A lone tryptophan sits beside the stretch of β-strand where this 93-residue minibinder docks on its target, a tautomerase from Chryseobacterium.

Target sequence: MPFIKVDVLREDLNREKKQQLIREISKAVTTVLNKDPHLTHIVINEIEDDNWGYAGEQVTVLKEQGFSTEKQ

Starting binder: DEFAREMREGGGRFLGTITVSPDGEEETFLIAMPGKPTPESALRFFDRFIPFVKREAASKYSPKFVELIESIFRVLKDFIRDRLEEKERRERQ

This is the structural model for those sequences.
Amino acid sequence: MPFIKVDVLREDLNREKKQQLIREISKAVTTVLNKDPHLTHIVINEIEDDNWGYAGEQVTVLKEQGFSTEKQ
Amino acid sequence: DEFAREMREGGGRFLGTITVSPDGEEETFLIAMPGKPTPESALRFFDRFIPFVKREAASKYSPKFVELIESIFRVLKDFIRDRLEEKERRERQ
């Protein structure tokens, strides 16, 4: 039974965008595995900045410290 | 490897993870892009990332699993590029 889990930081990802992503991933799985699409589970998990850690620090803190100041 | 070092040293944006379990086996892939995420940088990232993942996966997994991974990452590439293009349009208004 195919199972796909997508973990993303909570951002501006509305219902329609999530629907599109689920449909496209399901299509890829069905095509490649040649499996009945009724057997594919896809989960989108939106993770708050407080709950995601990078380089020993919470994403919330990294953003407050000017994580984006390294942008062009 | 230069790409792997760049990902470890930071300076990028977190895009998320994707976990694939086609036959009960579970593999999780971290997706983090170095630098500012623009439509162009996202395409450059995926152009380098997809071959890297395929090479690493080919030593551990079946060809069909590798094909699935590539297909899913191509979906993500297009999805993320389109999202970034939309954000750029909004920022110009």

The binder's first strand pairs with the target backbone at F3, K5 and D7 and rests against that tryptophan, target W52. Its third helix covers a hydrophobic surface that includes target L13, L21, V29, V32 and L33, and ends in a cluster of salt bridges.

All structures and effects on binding here come from computational prediction, not from laboratory measurement. Each trial makes one change to the baseline, meaning the best binder so far.

## Trial 1: K64V

Once K64V is made, the binder is predicted to grip about as tightly as the starting baseline. The lysine in the third helix leans on target L33, whereas valine only grazes V32 and L33. Binder R13 gains a salt bridge to target E70, with no net benefit, and the change is dropped.

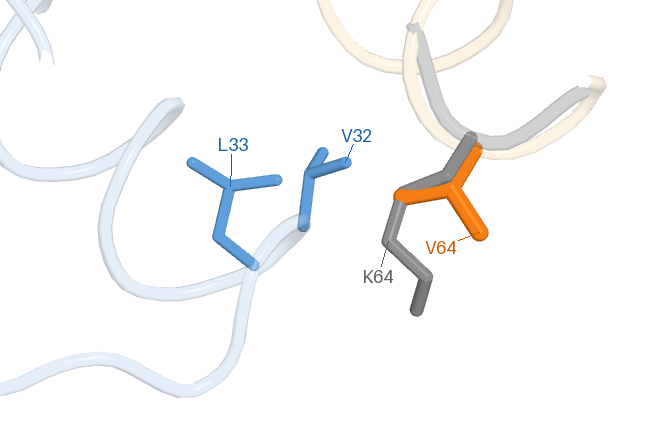
K64V beside target V32 and L33, with the old side chain in gray, the new one in orange and target residues in blue. In every panel, a dashed line is a polar contact in that particular model; the discussion ignores those that don't recur across predictions.

## Trial 2: T17I

Upon T17I, the complex is expected to form as readily as before. Isoleucine preserves the strand's backbone pairing with target D7 and its contact with W52, but lacks threonine's additional hydrogen bond to D7. The hydroxyl seems dispensable when another β-branched residue takes over. T17 stays.

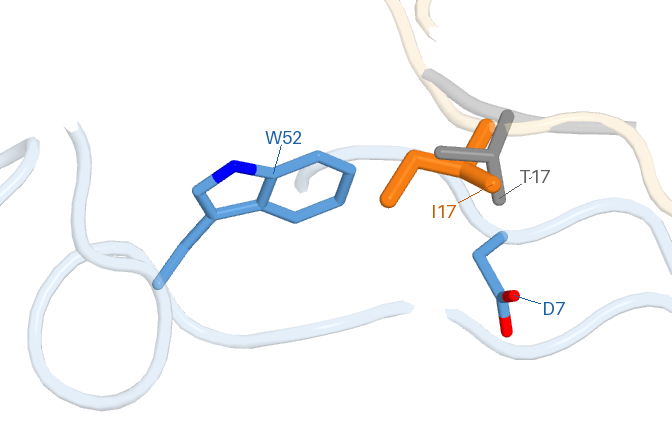
T17I with target D7 and W52.

## Trial 3: F14T

Predicted affinity with F14T shows no departure from the baseline. Phenylalanine, early in the first strand, has no consistent partner, while threonine reaches target W52. Touching the tryptophan is apparently not enough to help, and the change is set aside.

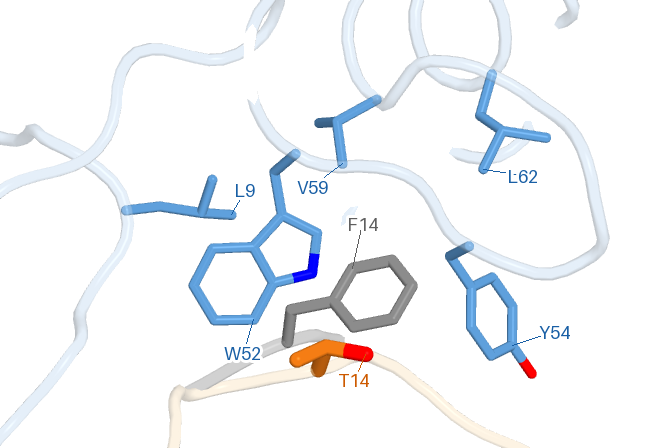
F14T near target L9, W52 and Y54.

## Trial 4: F14W

With F14W in place, the modelled grip matches the baseline's. The larger ring lies against target V6 and V8, contacts that phenylalanine lacks. Why this added hydrophobic contact brings nothing is unclear. The baseline stands.

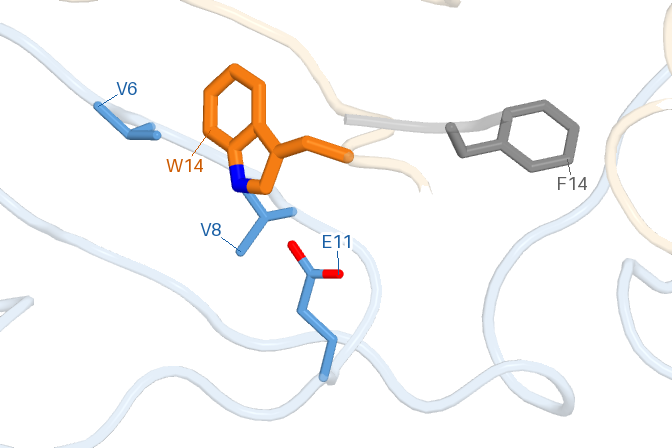
F14W near target V6, V8 and E11, with the old binder overlaid on the new pose.

## Trial 5: E9Q

After E9Q, the complex is predicted to form just as readily. Neither glutamate nor glutamine at this first-helix position holds a lasting contact with the target, so the charge probably matters little to the interface. E9 is retained.

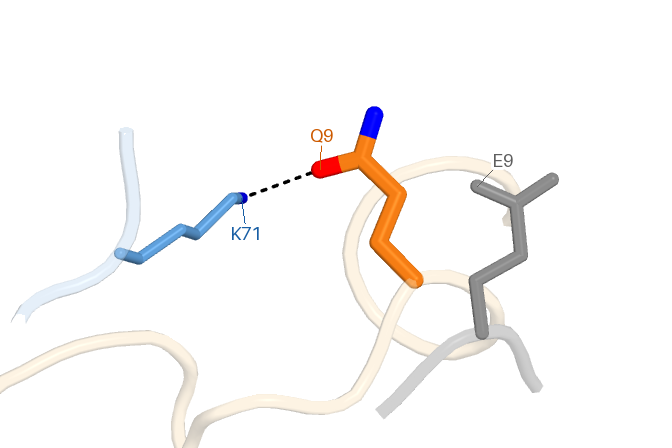
E9Q with target K71.

## Trial 6: E86Y

Computed affinity for E86Y is level with the baseline. Glutamate, late in the third helix, forms a salt bridge with target K17, and tyrosine finds no regular partner. The bridge may be worth little, as is common where water competes for charged groups. The change is not kept.

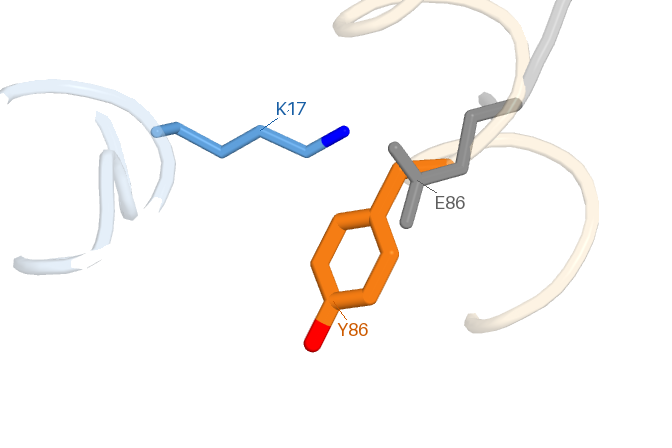
E86Y with target K17.

## Trial 7: F79R

Once F79R is made, the binder is expected to hold on about as firmly. Phenylalanine in the third helix nestles against target L13, K17 and L21. Arginine instead lies along target Q20 and E24, with a hydrogen bond to the first and a salt bridge to the second. These polar contacts plausibly offset the lost packing, and F79 stays.

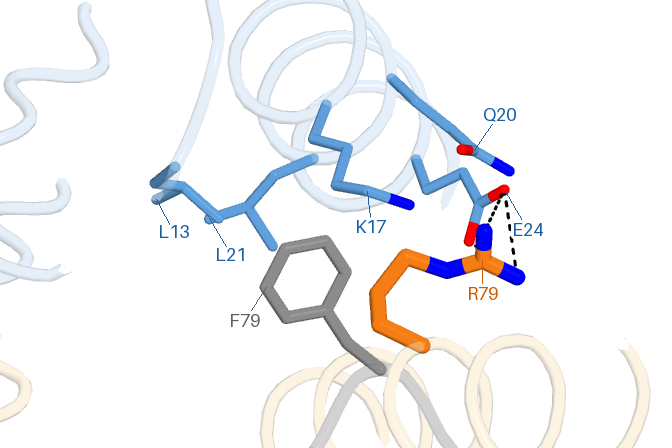
F79R among target L13, K17, Q20, L21 and E24.

## Trial 8: L15I

Upon L15I, the modelled complex forms about as easily. Both isomers only skim target D7, V8 and L9 from the first strand, so moving the side chain's branch probably has little to act on. The starting design remains the baseline.

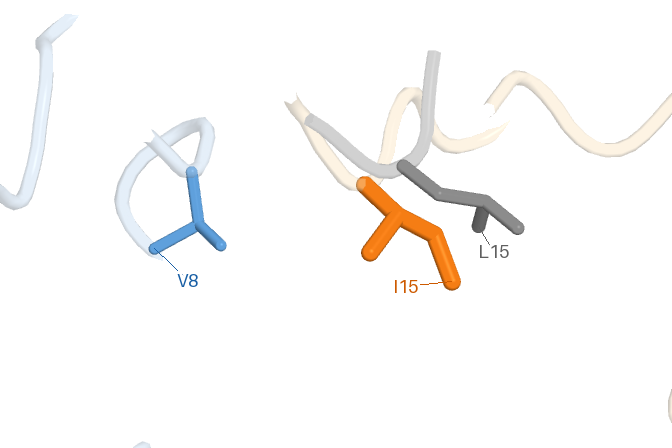
L15I beside target V8.

## Trial 9: F14P

Predicted affinity with F14P improves on the baseline. Proline settles against target W52, where phenylalanine has no stable contact, and binder G12 gains a backbone hydrogen bond to target Y54. Since threonine also touches W52 without benefit, the gain may come from proline's ring holding the nearby backbone in a suitable shape. F14P is carried forward.

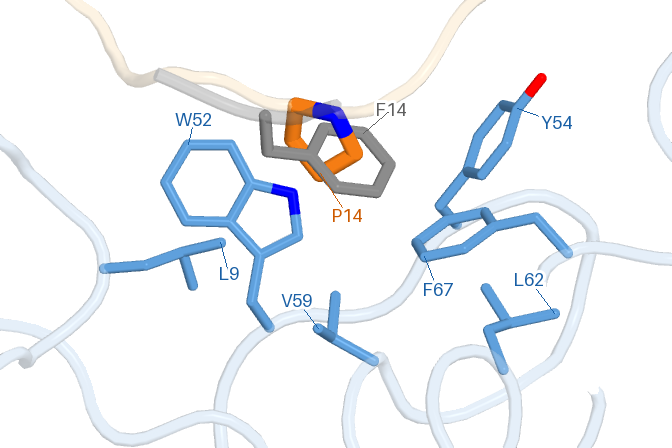
F14P near target L9, W52, Y54 and F67.

## Trial 10: R13K

With R13K in place, the predicted grip is looser than the new baseline's. Arginine, just before the proline, lies against target F67 and E70 and forms a salt bridge with E70. Lysine keeps only the F67 contact. The charge is the same, so arginine's reach and broad guanidinium group are the likely difference. R13 stays.

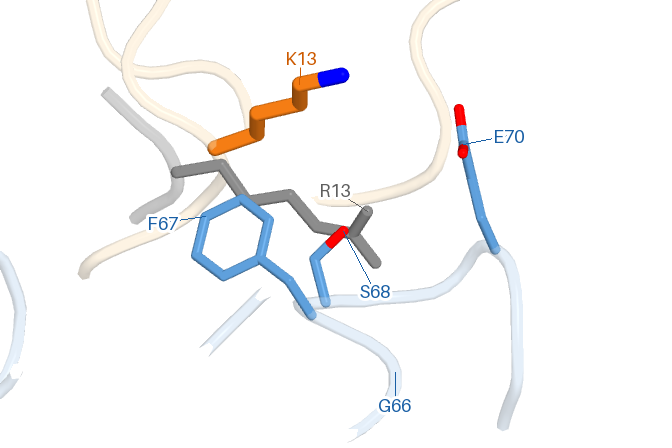
R13K with target G66, F67, S68 and E70.

## Trial 11: I18N

After I18N, the complex is expected to form far less readily. Isoleucine in the paired strand sits against target I4 and V6. Asparagine holds no contact, and the binder adopts a different pose. A polar amide is probably costly to bury among these hydrophobic side chains, and the change is rejected.

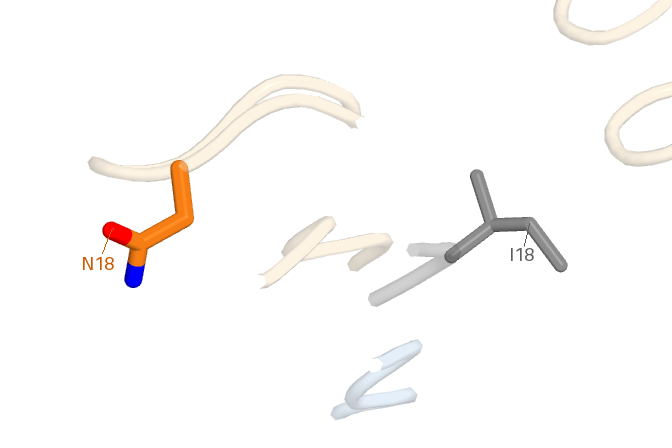
I18N, with the old binder overlaid on the new pose and no target residue close enough to draw.

## Trial 12: P14I

Computed affinity for P14I declines from the baseline. Isoleucine still touches target W52 and adds L9. Elsewhere, binder G12 loses its hydrogen bond to target Y54, binder S21 its packing against target F3, and binder R90 its salt bridge to target D12. This again suggests that backbone shape matters more here than hydrophobic contact. P14 is retained.

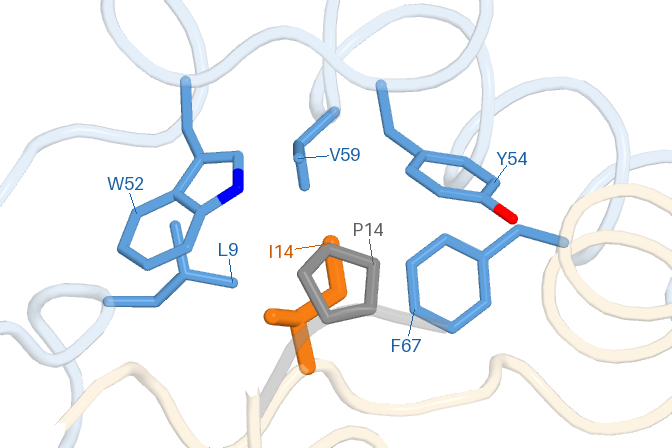
P14I near target L9, W52 and Y54.

## Trial 13: I18L

Once I18L is made, the binder is predicted to grip more tightly. Leucine only brushes target I4, K5 and V6, a lighter touch than isoleucine's. However, binder T17 now presses against target D7 and binder I72 against target I25, although the bond from binder G12 to target Y54 is lost. Leucine may let strand and helix seat better while keeping the position hydrophobic. I18L joins the baseline.

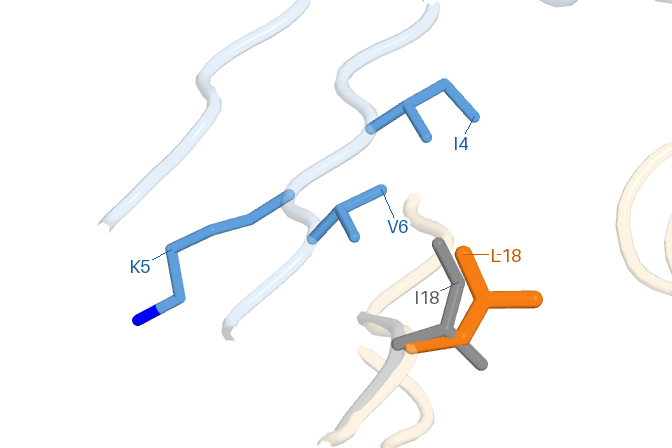
I18L beside target I4, K5 and V6.

## Trial 14: P22A

Upon P22A, the modelled complex forms more readily. At the end of the first strand, proline grazes target M1 and P2, whereas alanine grazes L33. Binder D23 gains a salt bridge to target K35, and binder G12 regains its bond to target Y54. Packing is lost between binder P14 and target Y54, and between binder S21 and target F3. A freer backbone may help the adjoining loop reach its partner. P22A is carried forward.

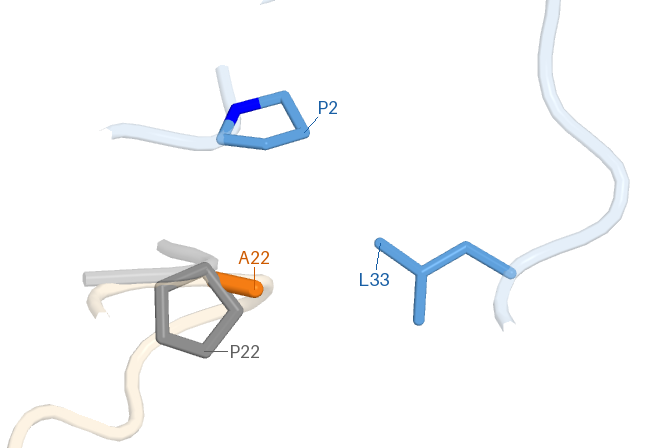
P22A with target P2 and L33.

## Trial 15: E67F

Predicted affinity with E67F stays at the updated baseline's level. Both side chains rest on target V32 from the third helix, so the aromatic ring finds no additional partner. Binder K87 also loses its salt bridge to target E11. The change is dropped.

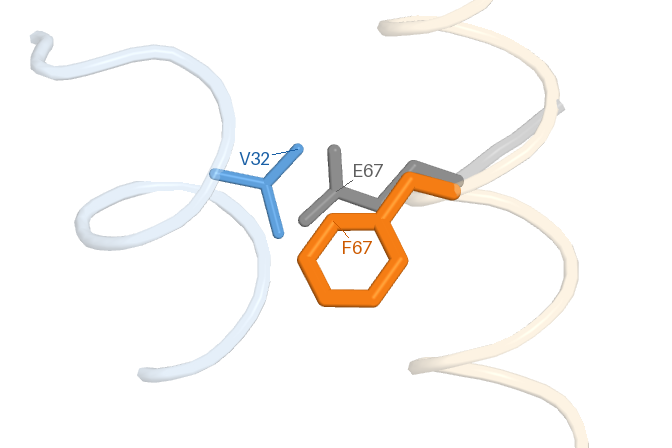
E67F beside target V32.

## Trial 16: I72L

With I72L in place, the expected grip is much the same. Either isomer fits against target I4 and I25, between the target's strand and helix. This patch seems to accept both aliphatic shapes, and I72 stays.

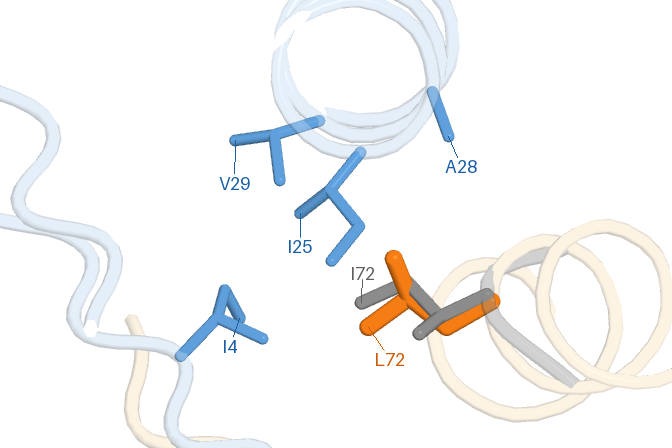
I72L among target I4, I25, A28 and V29.

## Trial 17: T19F

After T19F, the complex is predicted to assemble as readily as before. The backbone pairing with target K5 persists, and the ring adds packing against target F3 and K5. Binder R13 and V20 lose their packing against target E70 and I4 respectively, which may cancel the gain. T19 is retained.

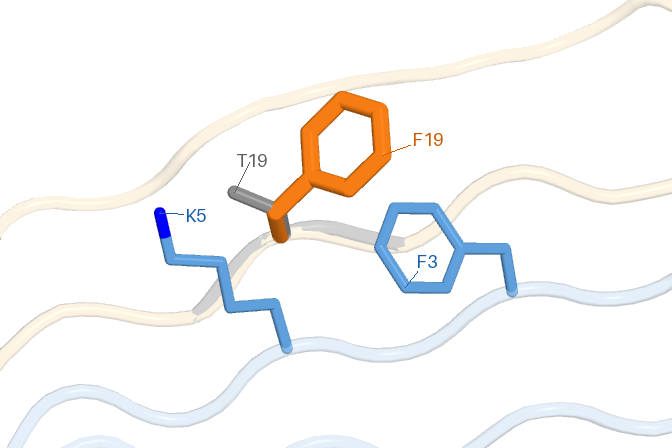
T19F with target F3 and K5.

## Trial 18: G16L

Computed affinity for G16L does not depart from the baseline. Like glycine, leucine makes only glancing contact with target D7, V8 and W52, so its bulk appears to add little to the strand interface. Binder R83 gains a salt bridge to target E11, but the baseline stands.

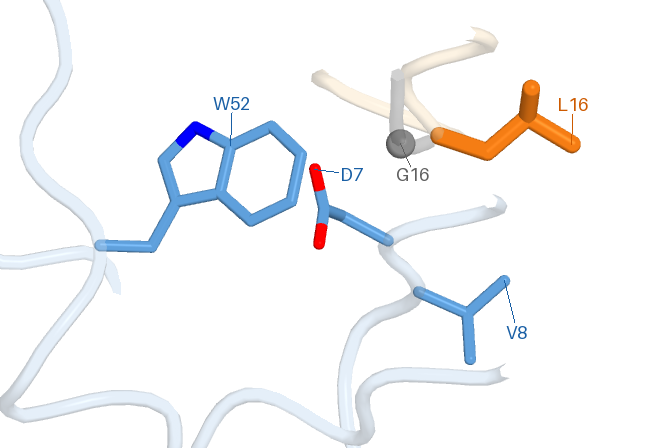
G16L near target D7, V8 and W52.

## Trial 19: S71W

Once S71W is made, the binder is modelled to hold about as tightly. Serine in the third helix scarcely reaches target A28 and V32. Tryptophan covers both, along with T31, and binder L68 gains contact with target A28. The contacts do not explain the lack of benefit, and the change is not kept.

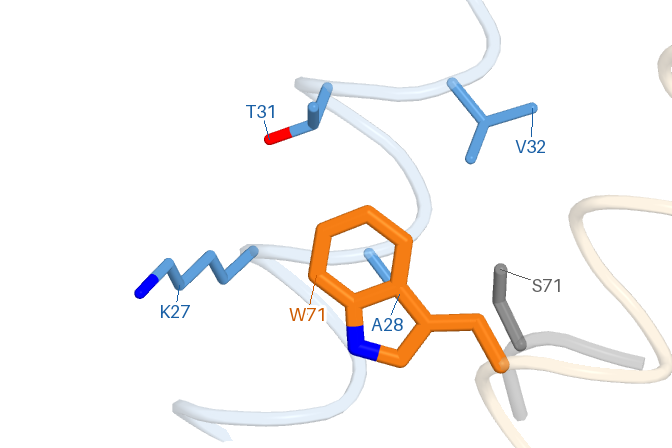
S71W with target K27, A28, T31 and V32.

## The resulting design

The best design in the series carries F14P, I18L and P22A. It is predicted to bind far better than the start, and its interface is modelled with confidence.

Final binder: DEFAREMREGGGRPLGTLTVSADGEEETFLIAMPGKPTPESALRFFDRFIPFVKREAASKYSPKFVELIESIFRVLKDFIRDRLEEKERRERQ

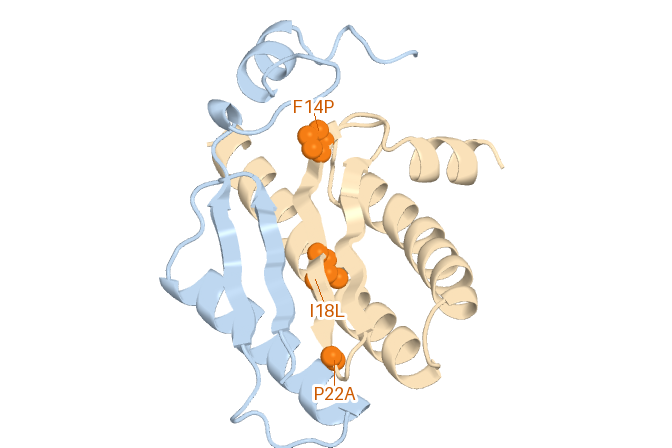
The whole final complex, with the target in pale blue, the binder in pale orange and the side chains changed by F14P, I18L and P22A as orange spheres.

## What this target wants from a binder

The predictions favor a strand whose backbone at binder positions 17, 19 and 21 pairs with target D7, K5 and F3. Within it, position 18 needs a hydrophobic side chain near target I4 and V6, with leucine ahead of isoleucine. At one end, they favor arginine at 13 for target F67 and E70, and proline at 14 against target W52. At the other, alanine at 22 is preferred to proline, with binder D23 reaching target K35.

Alongside the strand, binder L68, I72, L76 and F79 present a hydrophobic helical face to the target's strand and helix. There is some latitude here, as leucine serves equally at 72, and so does arginine at 79, where it finds polar partners.

The changes to avoid, on these predictions, are above all a polar residue such as asparagine at 18, then lysine at 13 and isoleucine in place of proline at 14. Added bulk at binder positions 16, 19, 67 or 71 is tolerated but brings no expected gain in affinity.